# Mutating a nanobody against a phage protein

The target is a phage protein from bacteria, possibly a single domain of it: MSVESNTMIEELGDKGHWLRKFRKAKNLNTLQLMVSNAIDKYHKTPAIAAAIYLAECQREREMEQGRYLDR

The starting binder is this nanobody, numbered sequentially along its chain: QVQLVETGGGLVQPGGSLRLSCTASGFTFNDPYMHWVRQAPGKGLEWLSGIYISTGYTFYADSVKGRFTISRDNAKNTLYLQMNSLQPDDTAVYFCAKGISATLPSAFDYWGQGTQVTVSS

In silico complex, binder last:
């Protein structure tokens, strides 16, 4: 395991990192494009993929409720 | 034209298992998500599980986590739901759906007609 890979997992494996990016999406189509691009890059790293999907799930709830959520 | 067809429903005893299938036709079996959703008698829709088709990444509602397993076979354009430890309150019509959302049934664009699952002695 390289030092670069471990540092990348810590940064990109954080749901908050992806949620901050996904909060820029104004609709579900844009959100899915952002998710798809992220998954294309990182799906082979399970911790990162999980963070991406968890952030998408939270952002979808935020869009449904019309407000940001703590989790 | 997109069509989703569910099969594999039926009557099963409490504690039993059942495997549902959903076959897609009229399109290539593509990104992003496919889902299983159920509707118990007199109740609203309950999302159960989803899968990101291209990567196989899966999600589960807490109510079915550990008992149900979603999977897919992209070569056969088929989505599966393995249901174990079934109880009477799992009785419902089970729908296969496709859409861009990971969790929001209101954003699912294509729905099958559903298959009945009845769990009873």
């Amino acid at each position: 395991m390289s030092v670069e890979s471990n540092t990348m997992i810590e940064e990109l494996g954080d749901k908050g990192h992806w949620l901050r990016k996904f909060r820029k999406a104004k609709n579900l189509n844009t959100l899915q494009l952002m998710v798809s691009n992220a998954i294309d890059k990182y799906h082979k790293t399970p911790a990162i993929a999980a963070a991406i999907y968890l952030a998408e799930c939270q952002r979808e709830r935020e869009m449904e409720q019309g407000r940001y959520l703590d989790r | 034209q997109v069509q989703l067809v569910e099969t594999g429903g039926g009557l099963v005893q409490p504690g039993g298992s059942l495997r549902l299938s959903c076959t897609a036709s009229g399109f290539t079996f593509n990104d992003p998500y496919m889902h299983w959703v159920r509707q118990a008698p007199g109740k609203g829709l309950e999302w159960l599980s989803g899968i990101y088709i291209s990567t196989g990444y899966t999600f589960y509602a807490d109510s079915v986590k550990g008992r149900f397993t979603i999977s897919r076979d992209n070569a056969k354009n088929t989505l599966y739901l393995q249901m174990n430890s079934l109880q009477p309150d799992d009785t419902a019509v089970y729908f296969c759906a496709k859409g861009i959302s990971a969790t929001l049934p209101s954003a699912f664009d294509y729905w099958g007609q559903g298959t009945q699952v009845t769990v009873s002695s």

All structures and effects described here come from computation, and none from experiment.

1. Suppose the binder is changed from D to G at position 31, a CDR1 residue with no steady contact with the target. What happens to binding? It is predicted to weaken, so D31 stays. The mutant cannot be placed reliably on the target. Contacts do not explain the loss, though a flexible glycine may loosen the loop.

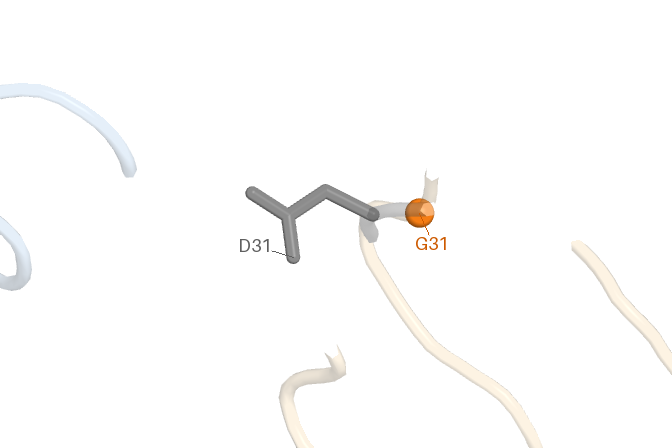
D to G at binder position 31 has no target residue near enough to draw; close-ups show old side chains in gray, new ones in orange and target residues in blue. Throughout, dashed lines are the polar contacts of just the one model drawn; only those that persist from model to model count as bonds in the text.

2. The binder's S101, in CDR3, hydrogen-bonds to target E60. Is S to A at position 101 beneficial, detrimental or neutral? Detrimental, by prediction, and the mutation is set aside. Alanine only grazes E60, and the binder's L104 loses its packing against target E64. In this setting, the likely cost is removing a hydroxyl and getting little contact in return.

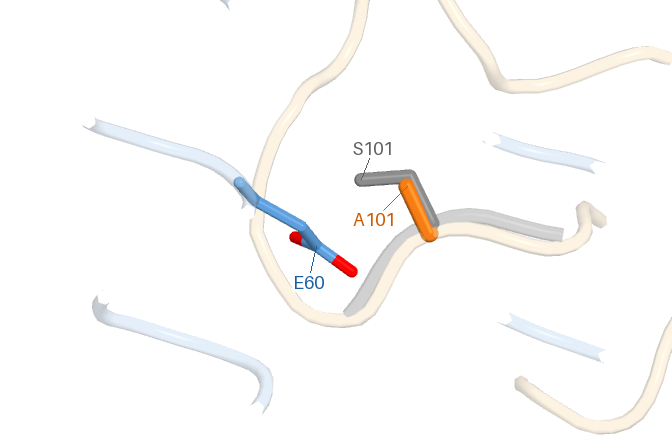
S to A at binder position 101 is shown beside target E60.

3. In CDR2, the binder's Y57 rests against target A50 and Y53. Does Y to F at position 57 undermine what the best design so far does well? Yes, predicted binding falls, and Y57 is kept. No dependable pose emerges. Since phenylalanine retains the ring, the hydroxyl seems to matter, although no hydrogen bond to the target accounts for it.

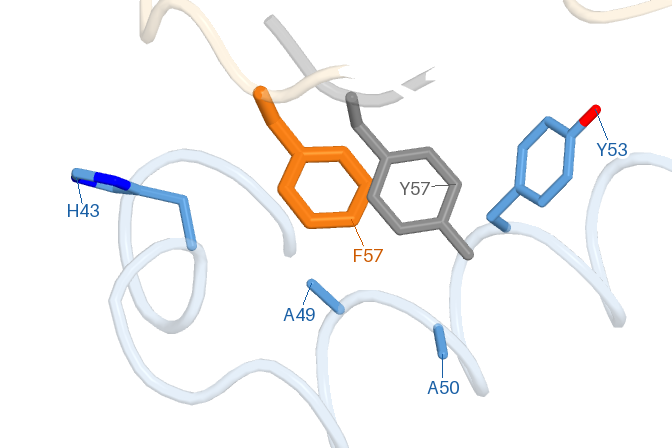
Y to F at binder position 57 is shown with target H43, A49, A50 and Y53.

4. The binder's L104, in CDR3, lies against target E60 and E64. True or false: L to W at position 104 would outperform the best design so far? False, it is predicted to do far worse and is dropped. Its placement is uncertain, perhaps because tryptophan is too bulky for the space leucine fills along this helix.

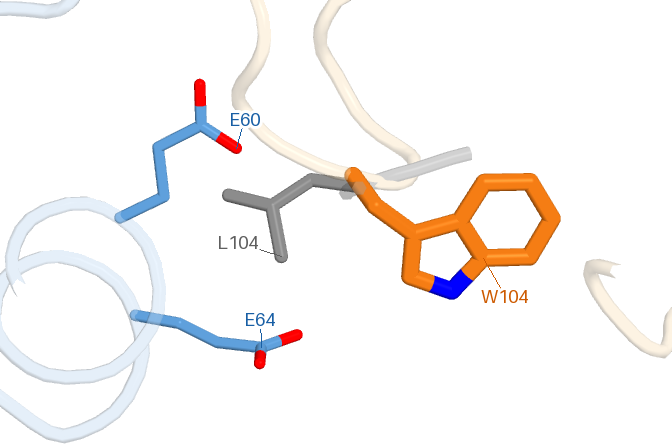
L to W at binder position 104 is overlaid on the earlier pose, near target E60 and E64.

5. The binder's Y52, in CDR2, hydrogen-bonds to target Q32 and packs against target Y53. What would happen with Y to F at position 52? Binding is expected to weaken sharply, so the mutation is not kept. The mutant has no convincing pose. Phenylalanine cannot form the hydrogen bond, which suggests that this site needs a polar group as well as packing.

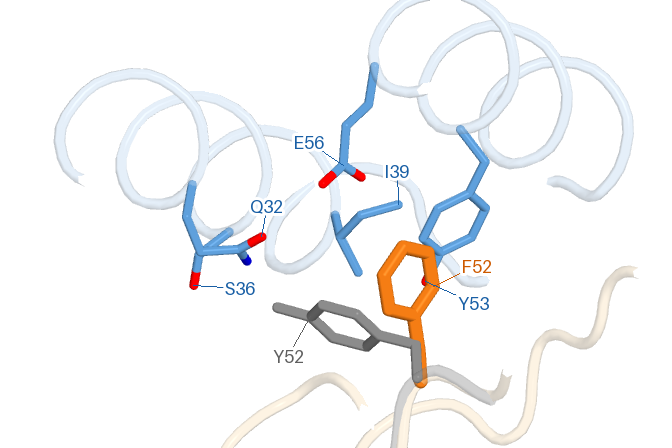
Y to F at binder position 52 is overlaid on the earlier pose, among target Q32, S36, I39, Y53 and E56.

6. Would you call Y to N at position 52, replacing that same partner of target Q32 and Y53, beneficial, detrimental or neutral? Strongly detrimental in the prediction, so the binder is unchanged. Again the complex is poorly defined. Asparagine is polar, but probably too short to reach Q32 while also covering Y53.

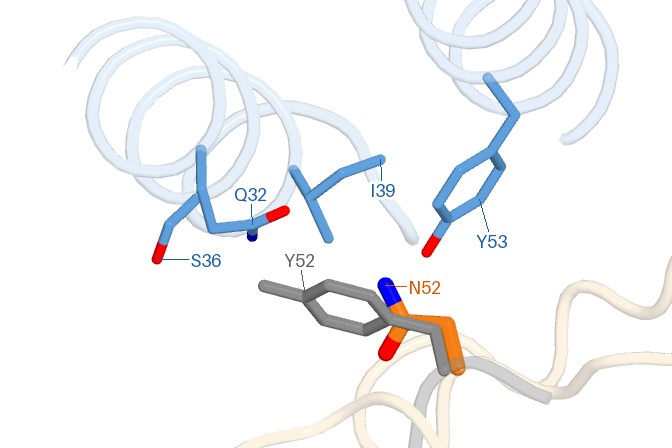
Y to N at binder position 52 is overlaid on the earlier pose, among target Q32, S36, I39 and Y53.

7. This mutant combines Y to I at position 52, Y to I at position 57, T to S at position 103 and A to W at position 107. Between them, the tyrosines touch target Q32, A50 and Y53. In CDR3, T103 packs against target C57 and hydrogen-bonds to E60, while A107 just brushes target L28. Does the combination undermine the best design so far? Yes, modelled binding is far worse, and all four mutations are discarded. No trustworthy pose results. Losing two aromatic rings could be costly, but no single change can be blamed.

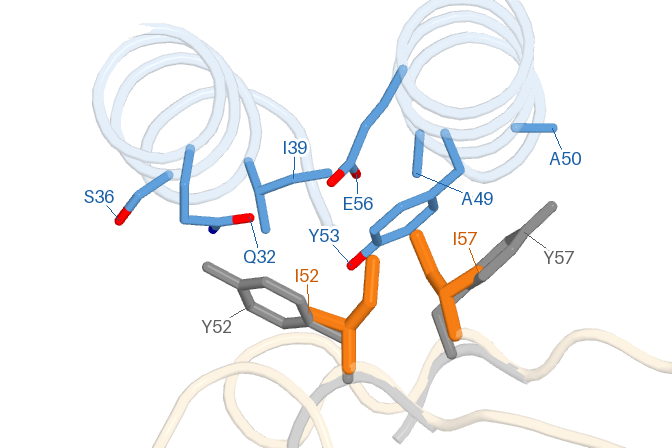
Y to I at binder positions 52 and 57 is overlaid on the earlier pose, with target residues including Q32, A50 and Y53.

8. True or false: L to Y at position 104, where the binder's leucine meets target E60 and E64, would beat the best design so far? False, predicted binding drops steeply, and L104 remains. The mutant's position on the target is unclear. Tyrosine fares like tryptophan, suggesting that large aromatic rings fit poorly here.

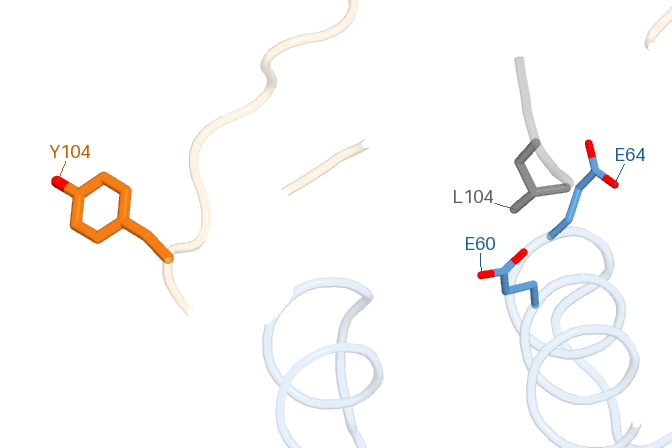
L to Y at binder position 104 is overlaid on the earlier pose, beside target E60 and E64.

9. The binder's P32, in CDR1, sits against target Q32. Suppose P to S at position 32 is introduced. How does binding respond? It is predicted to become much weaker, so proline stays. The mutant finds no clear binding arrangement. Proline may supply both a packing surface and a backbone stiffness that serine lacks.

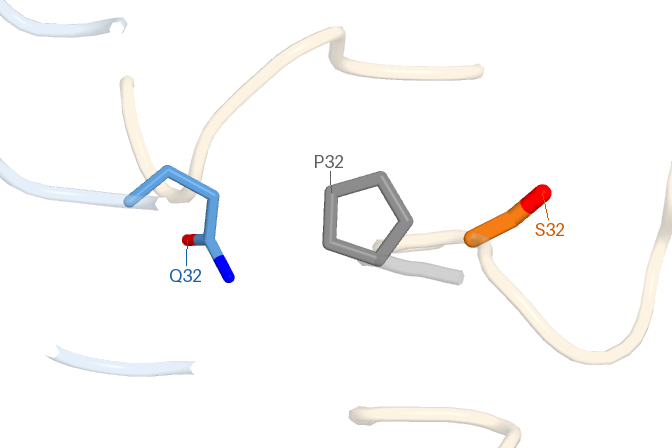
P to S at binder position 32 is overlaid on the earlier pose, next to target Q32.

10. The binder's F29, also in CDR1, has no lasting contact with the target. Is F to S at position 29 beneficial, detrimental or neutral? Beneficial, by prediction, and this mutant becomes the best design so far. S29 makes no lasting contact either, so the gain has no direct explanation and may reflect how the loop settles. In this design's modelled complex, binder Y52 packs against target I39 and Y53 without its hydrogen bond to Q32.

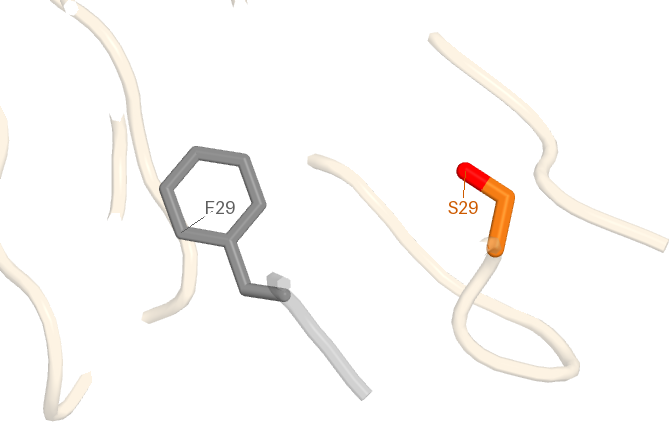
F to S at binder position 29 is shown with the old binder laid onto the new pose and no target residue in drawing range.

11. With S29 in place, the binder's D31 still has no steady partner on the target. Does D to G at position 31 undermine this version? Yes, the predicted loss is large, and D31 is retained. The pose is again unreliable. A loss in both backgrounds suggests that aspartate has an indirect role, such as shaping CDR1.

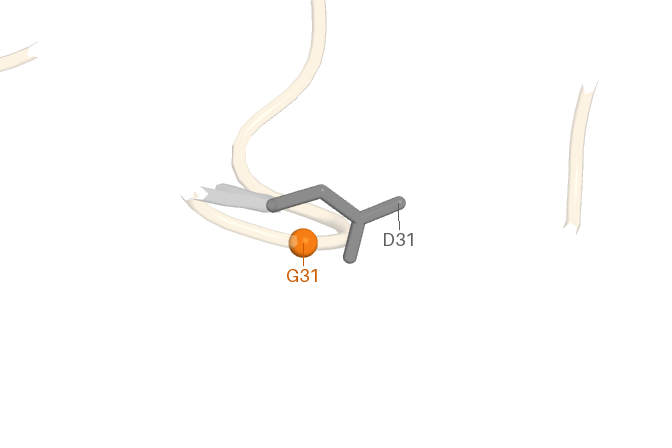
D to G at binder position 31 is shown with no target residue close enough to appear.

12. Consider T to V at position 55, Y to E at position 57, S to K at position 101 and T to V at position 103. In CDR2, binder T55 touches target H43 and hydrogen-bonds to Y53, while binder Y57 lies against target A50 and Y53. Binder S101 and T103 both hydrogen-bond to target E60, and T103 also touches target C57. True or false: this mutant would outperform the best design so far? False, it is computed to fall far behind and is not kept. It cannot be positioned with confidence. Removing several hydrogen-bonding hydroxyls and a ring may explain this, but their effects cannot be separated.

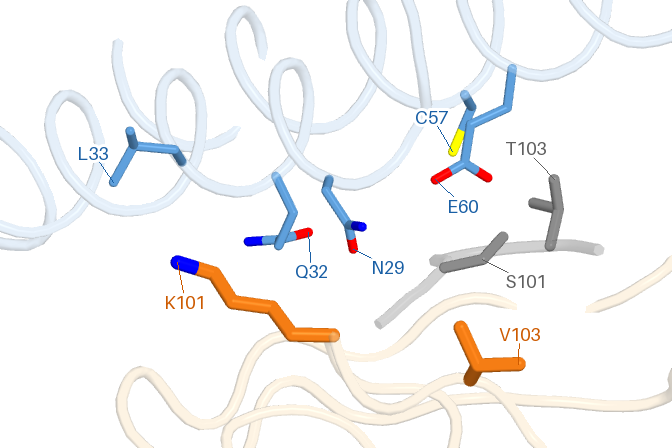
T to V at binder position 103 and S to K at position 101 are overlaid on the earlier pose, with target N29, Q32, L33, C57 and E60.

13. Suppose G to L at position 56 is introduced, at a CDR2 site with no regular target contact. What happens to binding? Little change is predicted, and the best design so far keeps G56. Leucine makes no regular contact either, so its extra bulk probably lies clear of the interface.

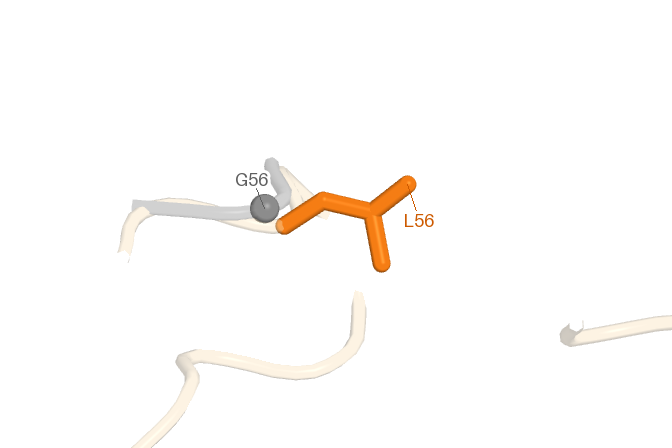
G to L at binder position 56 is shown with no target residue near enough to draw.

14. This mutant carries Y to F at position 33, Y to L at position 57, F to R at position 59 and S to N at position 101. Binder Y33, in CDR1, packs against and hydrogen-bonds to target E56. Binder Y57 and F59, in CDR2, together cover target A50, Y53 and C57, and binder S101 hydrogen-bonds to target E60. Is the set beneficial, detrimental or neutral? Severely detrimental in the prediction, so none of it is carried forward. The binding geometry is unresolved. Lost aromatic packing and the missing bond to E56 are plausible causes, though neither is tested alone.

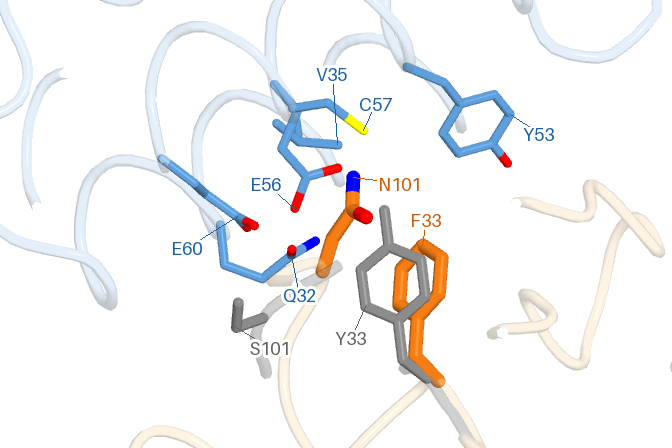
S to N at binder position 101 and Y to F at position 33 are overlaid on the earlier pose, with target residues including Y53, E56 and E60.

15. The binder's I100, in CDR3, nestles against target L28 and N29. Does I to H at position 100 undermine the best design so far? Yes, predicted binding suffers greatly, and I100 stays. No reliable pose is found. A flat, polar ring is probably a poor substitute for a branched hydrocarbon beside the target's leucine.

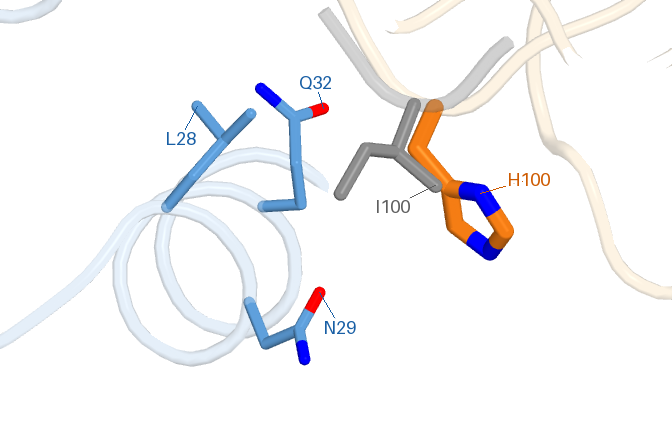
I to H at binder position 100 is shown with target L28, N29 and Q32.

16. True or false: I to S at position 100, replacing the same contact with target L28 and N29, would improve on the best design so far? False, it is expected to bind far less well and is dropped. Its placement is also doubtful. With a small polar residue and a larger one both faring badly, the site appears to need hydrophobic packing.

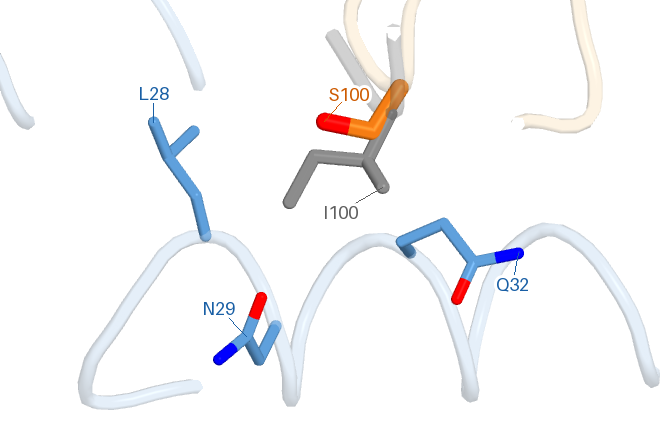
I to S at binder position 100 is shown with target L28, N29 and Q32.

17. The binder's Y52 currently lies against target I39 and Y53. Suppose Y to R at position 52 is introduced. What becomes of binding? It is predicted to improve, and this mutant becomes the best design so far. R52 hydrogen-bonds to target Q32 and S36 while still packing against Y53. Elsewhere, binder Y33 gains contact with target Y53, binder I100 gains packing and a backbone hydrogen bond with target Q32, and binder L104 loses a contact with target L28. Arginine seems to combine the reach that asparagine lacks with the polar tip that phenylalanine lacks.

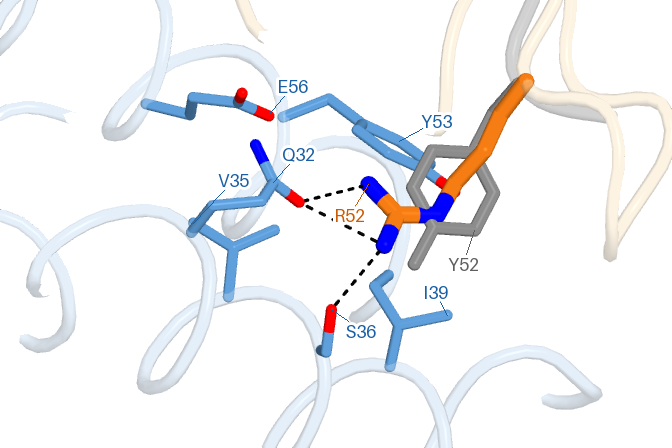
Y to R at binder position 52 is shown among target Q32, V35, S36, I39, Y53 and E56.

18. Take N to S at position 30 in CDR1, together with S to A at position 101, P to I at position 105 and F to M at position 108 in CDR3. Of the old residues, only S101 has a steady contact, its hydrogen bond to target E60. Is the combination beneficial, detrimental or neutral? Beneficial, by prediction, and all four mutations are kept. A101 packs against E60, while S30, I105 and M108 make no steady target contact. Binder S106 gains a hydrogen bond to target E64. Meanwhile, binder Y33 loses its contact with target Y53, and binder T103 loses its packing against target C57 and a hydrogen bond to E60. Replacing proline may let CDR3 settle in a way that suits A101, which was unfavorable alone in the starting binder, but no single mutation can be credited.

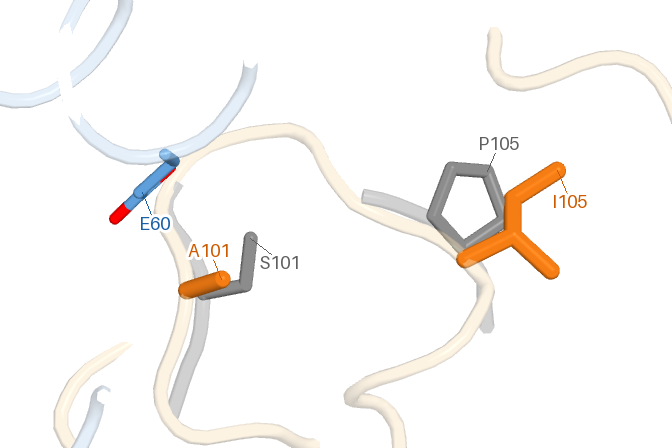
S to A at binder position 101 and P to I at position 105 are shown with target E60.

The best design overall carries S29, S30, R52, A101, I105 and M108. It has a confidently modelled interface and is predicted to bind far better than the starting nanobody. Its sequence is: QVQLVETGGGLVQPGGSLRLSCTASGFTSSDPYMHWVRQAPGKGLEWLSGIRISTGYTFYADSVKGRFTISRDNAKNTLYLQMNSLQPDDTAVYFCAKGIAATLISAMDYWGQGTQVTVSS

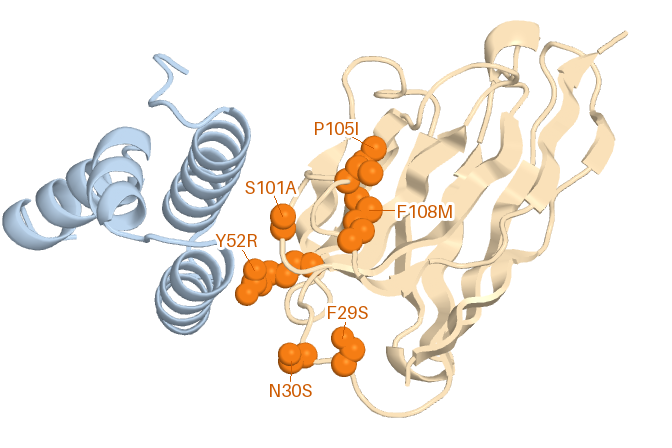
The whole final complex is shown with the target in pale blue, the binder in pale orange and the side chains that differ from the start as orange spheres.

Against this largely helical surface, the predictions favor a binder that surrounds target Y53 with packing contacts and offers hydrogen bonds to the polar residues nearby. Binder position 52 does best with a long side chain ending in hydrogen-bond donors, as arginine reaches target Q32 and S36. Binder T55, Y57 and F59 complete the cover of Y53, and binder Y33 hydrogen-bonds to target E56, though of these four only Y57 is tested alone. Near target L28, N29 and Q32, the predictions favor proline at binder position 32 and hydrophobic isoleucine at 100.

Along target E60 and E64, they favor leucine at binder position 104, with hydrogen bonds from S106 and the backbone of A102. Position 101 is small in every favored design: serine in the original loop, or alanine alongside the accompanying mutations. Positions outside the interface matter too, with serine preferred to phenylalanine at 29. The changes they disfavor in the binder are glycine at 31, serine at 32, short or wholly nonpolar side chains at 52, loss of the hydroxyl at 57, polar residues at 100 and large aromatic rings at 104.